Nanobody design against the divalent-cation tolerance protein CutA

Target sequence, CutA: MKNIIIFITTGSKKEAEVIARDLVGKRLAACVSILPSVESVYTWKGRIQASKECLLIAKTEDRLFLKVEKAVKRLHSYECPEIVAFQLSKGSADYMRWIKESTGD

Starting nanobody, numbered sequentially along the chain: QVQLVESGGGLVQAGGSLRLSCAASGFISPRAARYWYRQAPGKEREWVAAIFGVDNITEYADSVKGRFTISRDNAKNTVYLQMNSLKPEDTAVYYCYVYLRGEYWGQGTQVTVSA

The predicted pose of the binder on its target:
């Protein structure tokens, strides 16, 4: 039983909300948490920049990653958005079961 | 460098219609979400409508659902807001907005709906 969390970064909160609802509605994620204010620091065109962004944390099954990526990219404003997954090495049994019951089909 | 210019505002009687346009100078990816916001006198700016992604998925504030329609023409680099069945409560300055690793706002266009 392989559950993952997926980090997705958006520029605007409204975009994060739309993506979150799309993933849950399509049963591609059991839950999407939105952190509405993160500061991203990066180098772009030779300069260090900072941007205020939103972070989505989607809880889902490993087998759904590619479907999540496809659904996100249809809505996402960035050409190369951050969509990265982490494996859940441990979790409470009833929560891990809930993820599986809430996704797919 | 992106600049947004709204047009199409004006005075209209309740029940009437207006179509707002937002033309952009400079490149905006067809993937970029496009937004309309509005600000009534003495109130905070509020979101009105958005159009997302290559499939043109639309979302609306509850107060305008069924009356307003957002659309875009990527060839003209322009987004539109068709406003039907206008109410005095729709009176506001309407702004278009895009996020491109930073916020870009138009200067606004006034919409006034008389009773």
């Amino acid at each position: 039983m392989k559950n993952i969390i997926i980090f997705i970064t958006t520029g605007s909160k409204k975009e994060a909300e739309v993506i979150a609802r799309d993933l849950v509605g399509k049963r591609l994620a059991a839950c999407v948490s939105i952190l509405p204010s993160v500061e991203s620091v990066y180098t772009w065109k030779g300069r260090i920049q900072a941007s205020k962004e939103c972070l989505l944390i989607a809880k889902t099954e490993d087998r759904l990653f590619l479907k999540v990526e496809k659904a996100v990219k249809r809505l996402h404003s960035y050409e190369c958005p951050e969509i990265v997954a982490f494996q859940l090495s441990k979790g409470s049994a009833d929560y891990m079961r809930w993820i599986k019951e809430s996704t797919g089909d | 460098q992106v600049q947004l210019v709204e047009s199409g505002g004006g005075l209209v009687q309740a029940g009437g219609s207006l179509r707002l346009s937002c033309a952009a100078s400079g490149f905006i990816s067809p993937r970029a979400a496009r937004y309309w916001y509005r600000q009534a006198p003495g109130k905070e700016r509020e979101w009105v409508a958005a159009i997302f992604g290559v499939d043109n998925i639309t979302e609306y504030a509850d107060s305008v659902k069924g009356r307003f329609t957002i659309s875009r023409d990527n060839a003209k680099n322009t987004v539109y807001l068709q406003m039907n069945s206008l109410k005095p409560e729709d009176t506001a300055v309407y702004y278009c907005y895009v996020y491109l690793r930073g916020e870009y706002w138009g200067q606004g266009t006034q919409v006034t709906v008389s009773a």

All structures and binding changes described here are predictions from a computational model, and none has been observed in an experiment.

The first mutant carries V54W in CDR2 of the nanobody, where Val54 has no steady contact with the target. Predicted affinity is essentially unchanged, and the starting design remains the reference. Trp54 rests against the target's Arg74 and forms a backbone-to-backbone hydrogen bond with it, while the binder's Arg31, Asp55 and Ile57 each pick up a contact. The position appears to have room for a large ring, but the extra contacts bring no computed benefit.

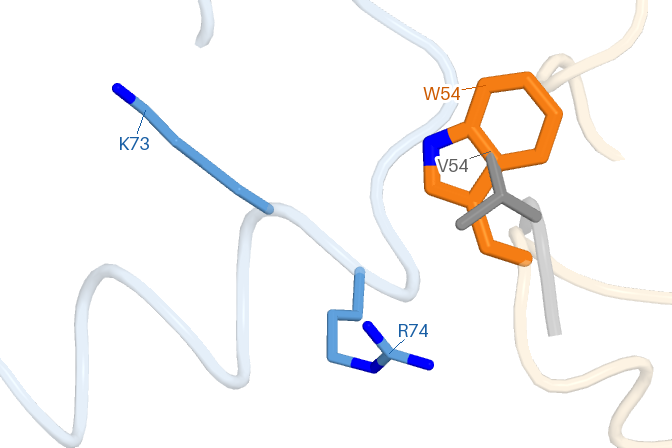
V54W beside the target's Lys73 and Arg74, with the old side chain in gray, the new one in orange and target residues in blue. Throughout, dashed lines are the polar contacts of just the one model drawn; the description keeps to bonds found in a majority of the models.

D55Y changes the next CDR2 residue, Asp55, which forms a salt bridge with Arg74 on a target helix. The mutant is far less likely to bind, by the model, and the edit is dropped. No reliable complex emerges, so Tyr55 has no contacts to inspect. A plausible reading is that the arginine needs a negatively charged partner, which a bulky, neutral ring cannot supply.

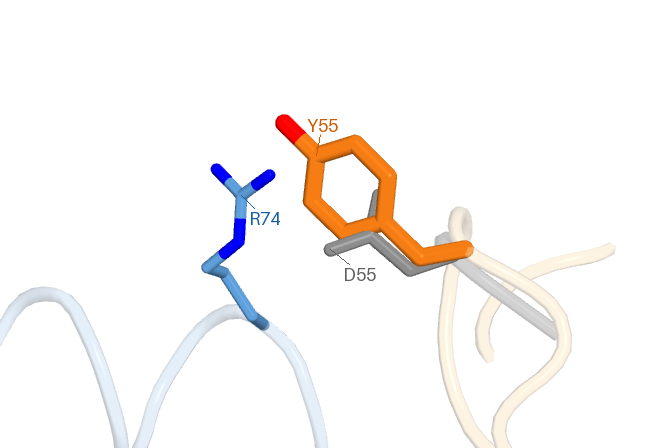
D55Y overlaid on the reference pose, with the target's Arg74.

I57N puts a polar amide in place of CDR2's Ile57, which lies against the target's Leu75. Predicted affinity falls sharply, so isoleucine stays. The model cannot place this mutant on the target with confidence. Isoleucine against leucine is a hydrophobic pairing, and asparagine probably covers that surface poorly while paying a price for shedding its water.

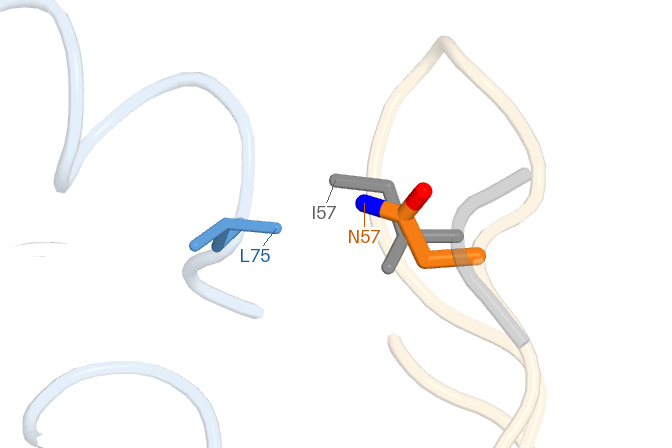
I57N near the target's Leu75.

In CDR1, R31Q replaces an arginine that hydrogen bonds to the backbone of the target's Lys73, leans on Ser77 and Glu79, and forms a salt bridge with Glu79. This mutant is predicted to bind more tightly and becomes the reference. Gln31 still lies against Ser77 and Glu79, but has no salt bridge, and its hydrogen bond goes to the backbone of Tyr78. A shorter, neutral side chain may fit this target loop more comfortably, and an exposed salt bridge is often worth little because water competes for both charges.

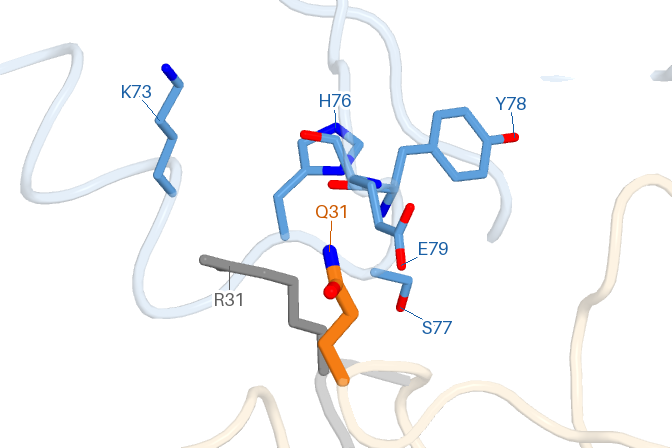
R31Q with the target's Lys73, His76, Ser77, Tyr78 and Glu79.

Q31H then exchanges that glutamine, with its contacts to the target's Ser77, Glu79 and Tyr78 backbone, for histidine. The edit is predicted to weaken binding, and Gln31 is kept. His31 retains the packing on Ser77 and Glu79 but lacks the bond to Tyr78. Arginine and glutamine both reach a target backbone group from here, which suggests that a flexible polar side chain finds a partner more easily than a rigid ring does.

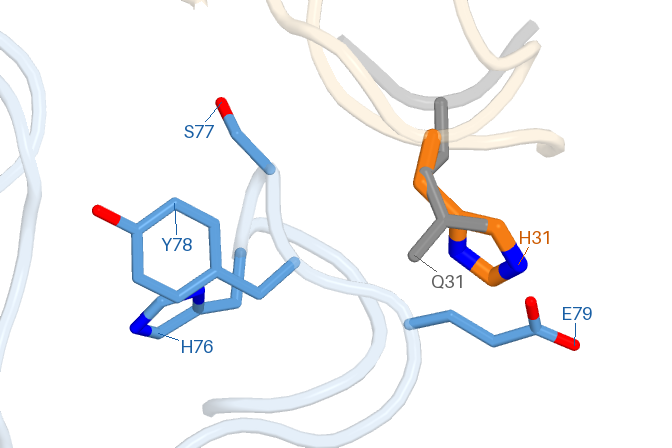
Q31H against the target's His76, Ser77, Tyr78 and Glu79.

F52S shrinks Phe52 of CDR2, whose ring sits on Glu15, Val18 and Leu75 of the target. By the model, the mutant is much less likely to bind, and it is set aside. It yields no dependable pose. The ring spans helical residues from two distant parts of the target sequence, and a small, polar serine would presumably leave their nonpolar surface uncovered.

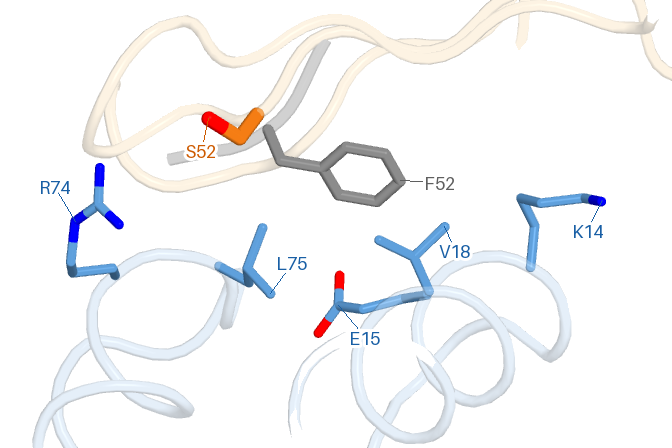
F52S superimposed on the reference pose, among the target's Lys14, Glu15, Val18, Arg74 and Leu75.

Y35T alters Tyr35 in CDR1, which hydrogen bonds to the target's Ser12 and presses against Lys14. Predicted affinity falls, leaving the reference as it is. Thr35 makes no lasting contact with the target, and a contact between the binder's Ile57 and the target's Arg74 also disappears. Threonine has a hydroxyl too, but it is probably held too close to the backbone to reach Ser12.

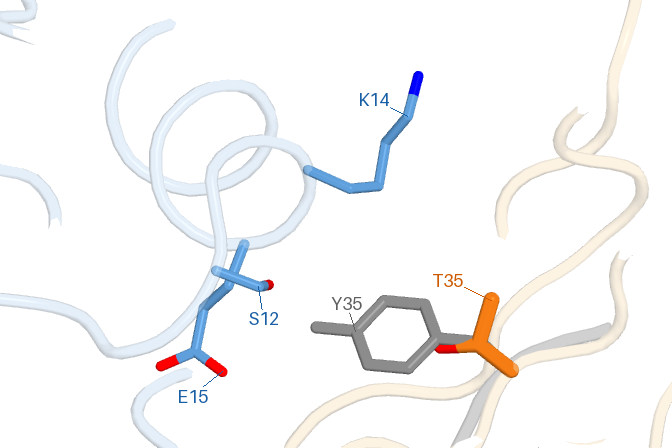
Y35T with the target's Ser12, Lys14 and Glu15.

In CDR3, Y99N replaces a tyrosine that rests on the target's Gly11 and hydrogen bonds to the backbone of Lys52. The edit is predicted to strengthen binding and joins R31Q in the reference. Asn99 stays against Gly11 and now hydrogen bonds to that residue's backbone. Glycine leaves its backbone accessible, which likely suits a short amide.

The change also reaches the other binder loops. Ala32 gains contact with the target's Ser77, Phe52 with Lys14, and Val54 forms a backbone-to-backbone bond with Arg74, while Gln31 loses its packing on Ser77 and Glu79 and Phe52 moves off Leu75. Part of the predicted gain may therefore come from the whole nanobody settling slightly differently.

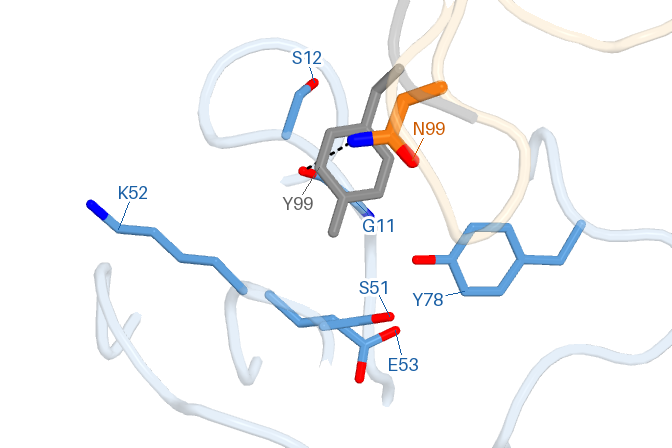
Y99N with the target's Gly11, Ser12, Ser51, Lys52, Glu53 and Tyr78.

D55E lengthens the binder's Asp55, the salt-bridge partner of the target's Arg74, by one methylene group. The mutant is predicted to bind about as tightly as the reference, which keeps its aspartate. Glu55 forms the same salt bridge. Taken with the tyrosine result, this suggests that the negative charge matters more than the exact length of the side chain.

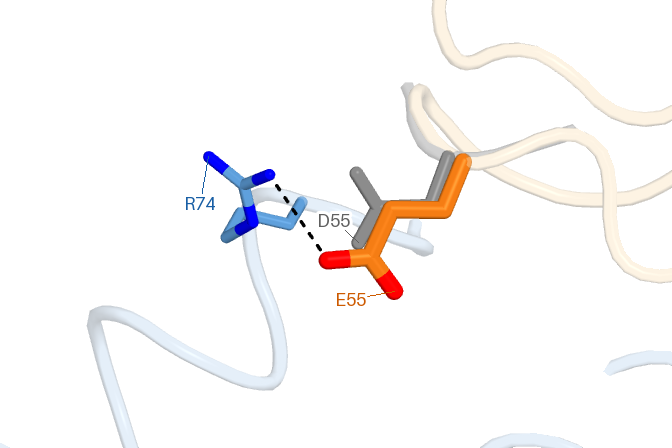
D55E facing the target's Arg74.

G102R adds a long, basic side chain to CDR3 at Gly102, which has no stable contact with the target. Predicted affinity rises, and the edit is carried forward with R31Q+Y99N. Arg102 lies against the target's Trp44 and hydrogen bonds to Gln49, both in strands. Next door, the binder's Arg101 gains a backbone hydrogen bond to Ser51 and packs against Glu53. The benefit could come from the new contacts or from a loop made less flexible by losing its glycine, and this mutant alone cannot separate the two.

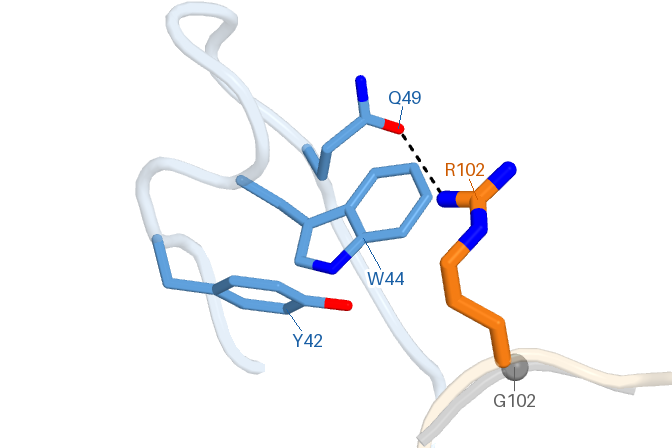
G102R near the target's Tyr42, Trp44 and Gln49.

P30S swaps CDR1's Pro30, which does not touch the target consistently, for serine. The model sees no real difference in binding, and proline is retained. Ser30 is likewise out of contact. The binder's Tyr35 loses its packing on the target's Lys14 with no evident penalty, so that contact may be a minor part of what the tyrosine does.

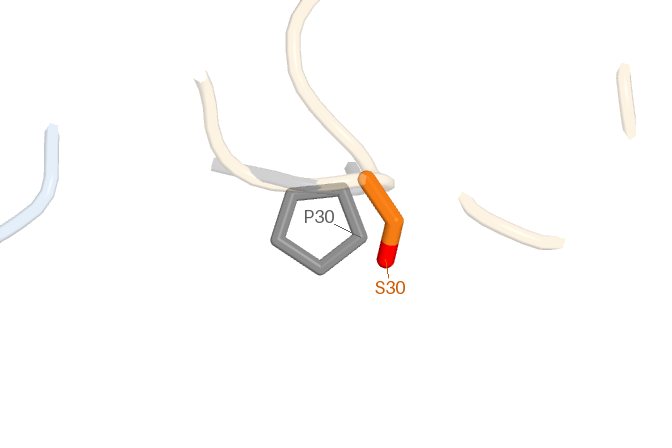
P30S, with no target residue close enough to be drawn.

Y35D places an acid at the binder's Tyr35, which in the reference bonds to the target's Ser12 and lies against Lys14. This mutant is predicted to bind more weakly and is not taken up. Asp35 finds no steady partner, not even the positively charged Lys14, and the binder's Arg101 no longer packs on Glu53. As with threonine, the side chain seems too short to cross the gap.

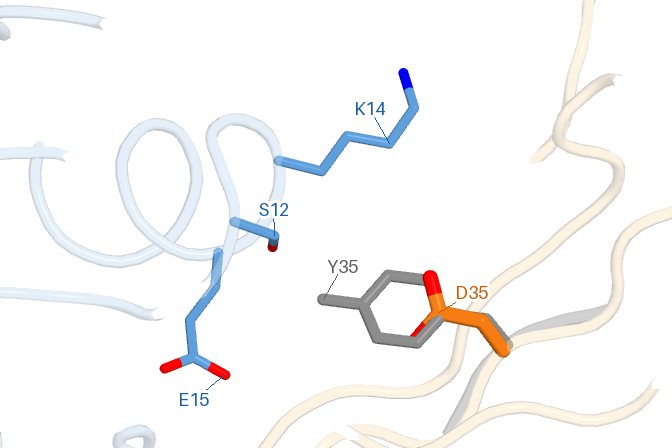
Y35D with the target's Ser12, Lys14 and Glu15.

R101H changes a well-connected CDR3 residue. Arg101 packs against the target's Tyr42, Glu53 and Tyr78, forms a salt bridge with Glu53, and hydrogen bonds to Ser51 through its backbone. The mutant is less likely to bind, by the model, so arginine stays. His101 keeps both tyrosine contacts and the Ser51 bond, but meets Glu53 with only a hydrogen bond, and the binder's Tyr35 slips off Lys14. The likely cost is the salt bridge, since histidine is shorter and mostly uncharged at neutral pH. Flanked by aromatic rings, this charge pair may count for more than the one given up at position 31.

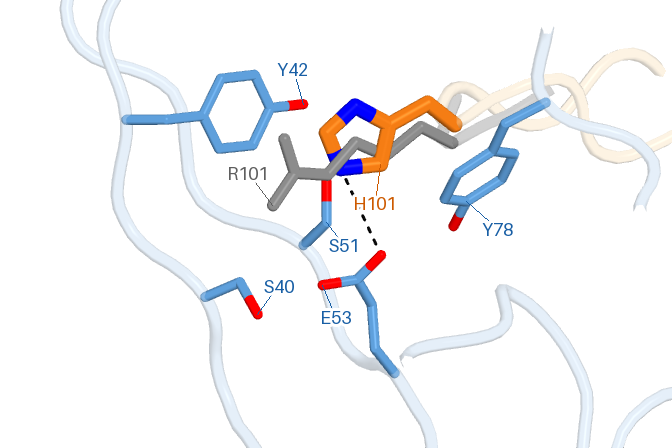
R101H among the target's Ser40, Tyr42, Ser51, Glu53 and Tyr78.

G53L introduces a branched side chain at Gly53 in CDR2, which only grazes the target's Arg74 and Leu75. The edit is predicted to weaken binding severely and is discarded. The model finds no convincing way to dock the mutant. There may be no room for a side chain so close to the target helix, or the loop may need a backbone shape that glycine adopts most easily.

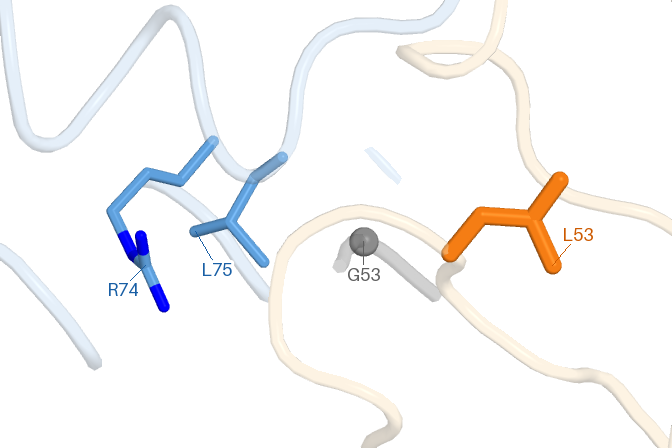
G53L laid over the reference pose, next to the target's Arg74 and Leu75.

R102T shortens the binder's Arg102, which lies on the target's Trp44 and bonds to Gln49. Predicted affinity holds about level, and the reference is unchanged. Thr102 just brushes Trp44 and makes no bond to Gln49. Arginine's own contacts thus look dispensable, and the earlier predicted gain may owe more to replacing glycine.

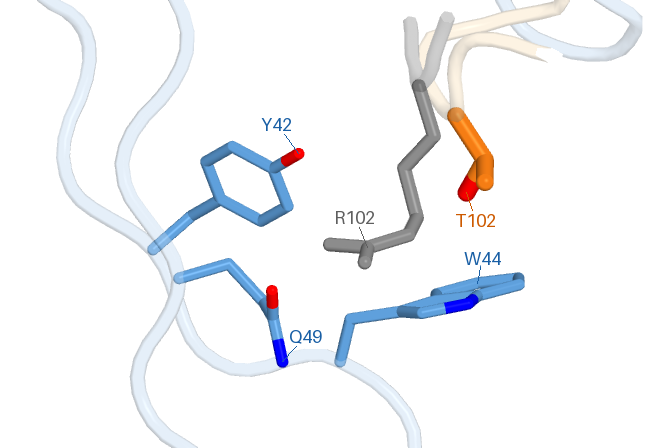
R102T near the target's Tyr42, Trp44 and Gln49.

N99M replaces the binder's Asn99, which both touches the target's Gly11 and hydrogen bonds to its backbone. The model predicts weaker binding, and asparagine is kept. Met99 still lies against Gly11 but makes no hydrogen bond, and the binder's Arg101 loses its packing on Glu53. Tyrosine, methionine and asparagine all touch Gly11, yet only asparagine bonds to it, so that bond is a reasonable explanation for the preference.

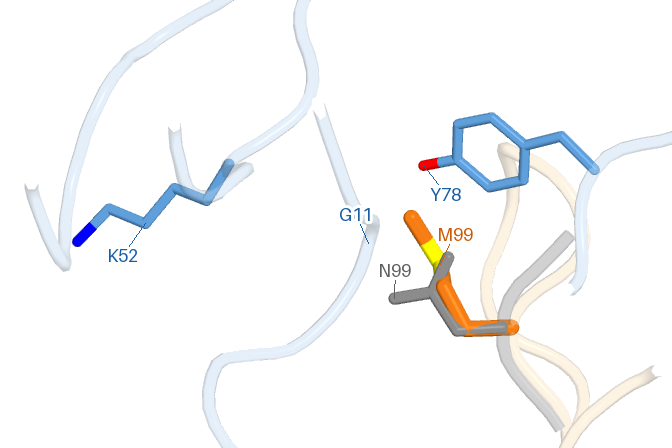
N99M with the target's Gly11, Lys52 and Tyr78.

Y35I tries an aliphatic residue in place of the binder's Tyr35, the partner of the target's Ser12 and Lys14. Predicted affinity falls steeply, and the tyrosine remains. Ile35 makes only glancing contact with Ser12, while the binder's Gln31 loses its packing on Arg74 and Arg101 its packing on Glu53. All three replacements lack tyrosine's reach and its bond to Ser12, which probably explains why each loses ground. The contacts do not clearly show why isoleucine fares worst.

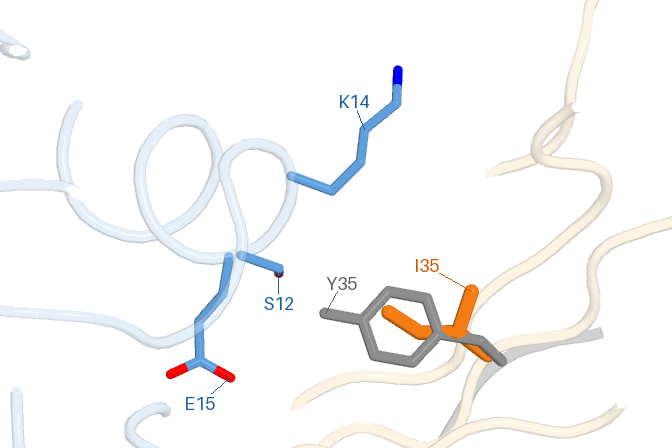
Y35I with the target's Ser12, Lys14 and Glu15.

R102K keeps the positive charge of the binder's Arg102 but removes the guanidinium group from the side chain that meets the target's Trp44 and Gln49. The mutant is about as likely to bind as the reference, by the model, and Arg102 stays. Lys102 has no persistent target contact, and the binder's Arg101 loses both its backbone bond to Ser51 and its packing on Glu53. The contacts that arrived with G102R therefore do not explain its advantage. Arginine, threonine and lysine perform alike, which fits the idea that a side chain here helps mainly by restraining the loop.

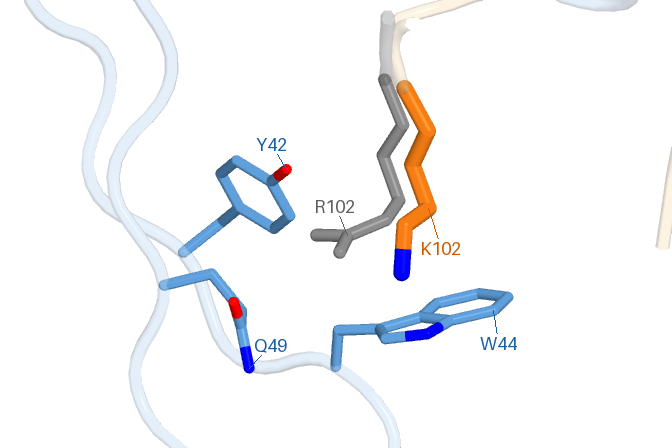
R102K near the target's Tyr42, Trp44 and Gln49.

The best design overall is R31Q+Y99N+G102R, which is predicted to bind much more tightly than the starting nanobody and has a confidently modelled interface.

Final sequence: QVQLVESGGGLVQAGGSLRLSCAASGFISPQAARYWYRQAPGKEREWVAAIFGVDNITEYADSVKGRFTISRDNAKNTVYLQMNSLKPEDTAVYYCYVNLRREYWGQGTQVTVSA

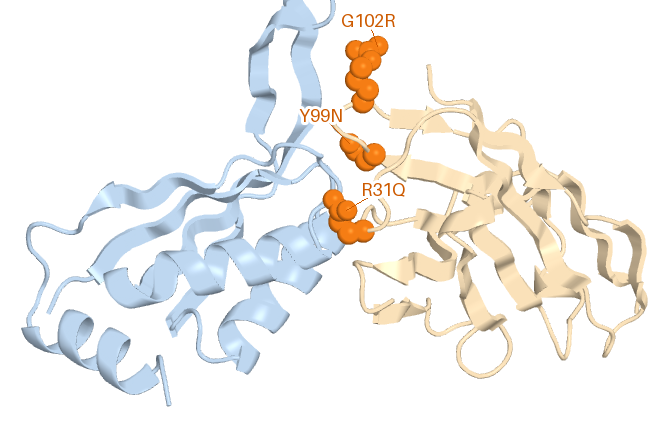
The whole final complex, with the target in pale blue, the binder in pale orange and the side chains that differ from the start as orange spheres.

Against the helices of CutA, the predictions favor a CDR2 left much as it began. The binder needs a large hydrophobic side chain such as Phe52 over the target's Lys14, Glu15 and Val18, glycine at 53, and either acid at 55 to pair with Arg74. Ile57 is worth keeping over asparagine, although it has no steady contact in the final complex. The binder's Trp47 on Lys14 and Glu59 paired with Arg21 also contribute contacts, but neither is tested by an edit.

Against the target's loops, the model prefers well-placed hydrogen bonds: a long Tyr35 reaching Ser12, a short Asn99 at the Gly11 backbone, and a flexible, neutral Gln31, which ends up lying on Arg74 and bonding to the His76 backbone. The binder's Ala32 and the backbone of Ala33 meet Ser77. Toward the strands, it favors Arg101 against the target's Tyr42 and Tyr78 and paired with Glu53, followed by arginine, lysine or threonine in preference to glycine at 102. Binder positions 30 and 54 tolerate the edits tried without gaining from them. The changes to avoid, according to the predictions, are small or polar replacements at 52 and 57, bulk at 53, loss of the charge at 55 or 101, shorter side chains at 35, and residues at 31 or 99 that cannot hydrogen bond to the target backbone.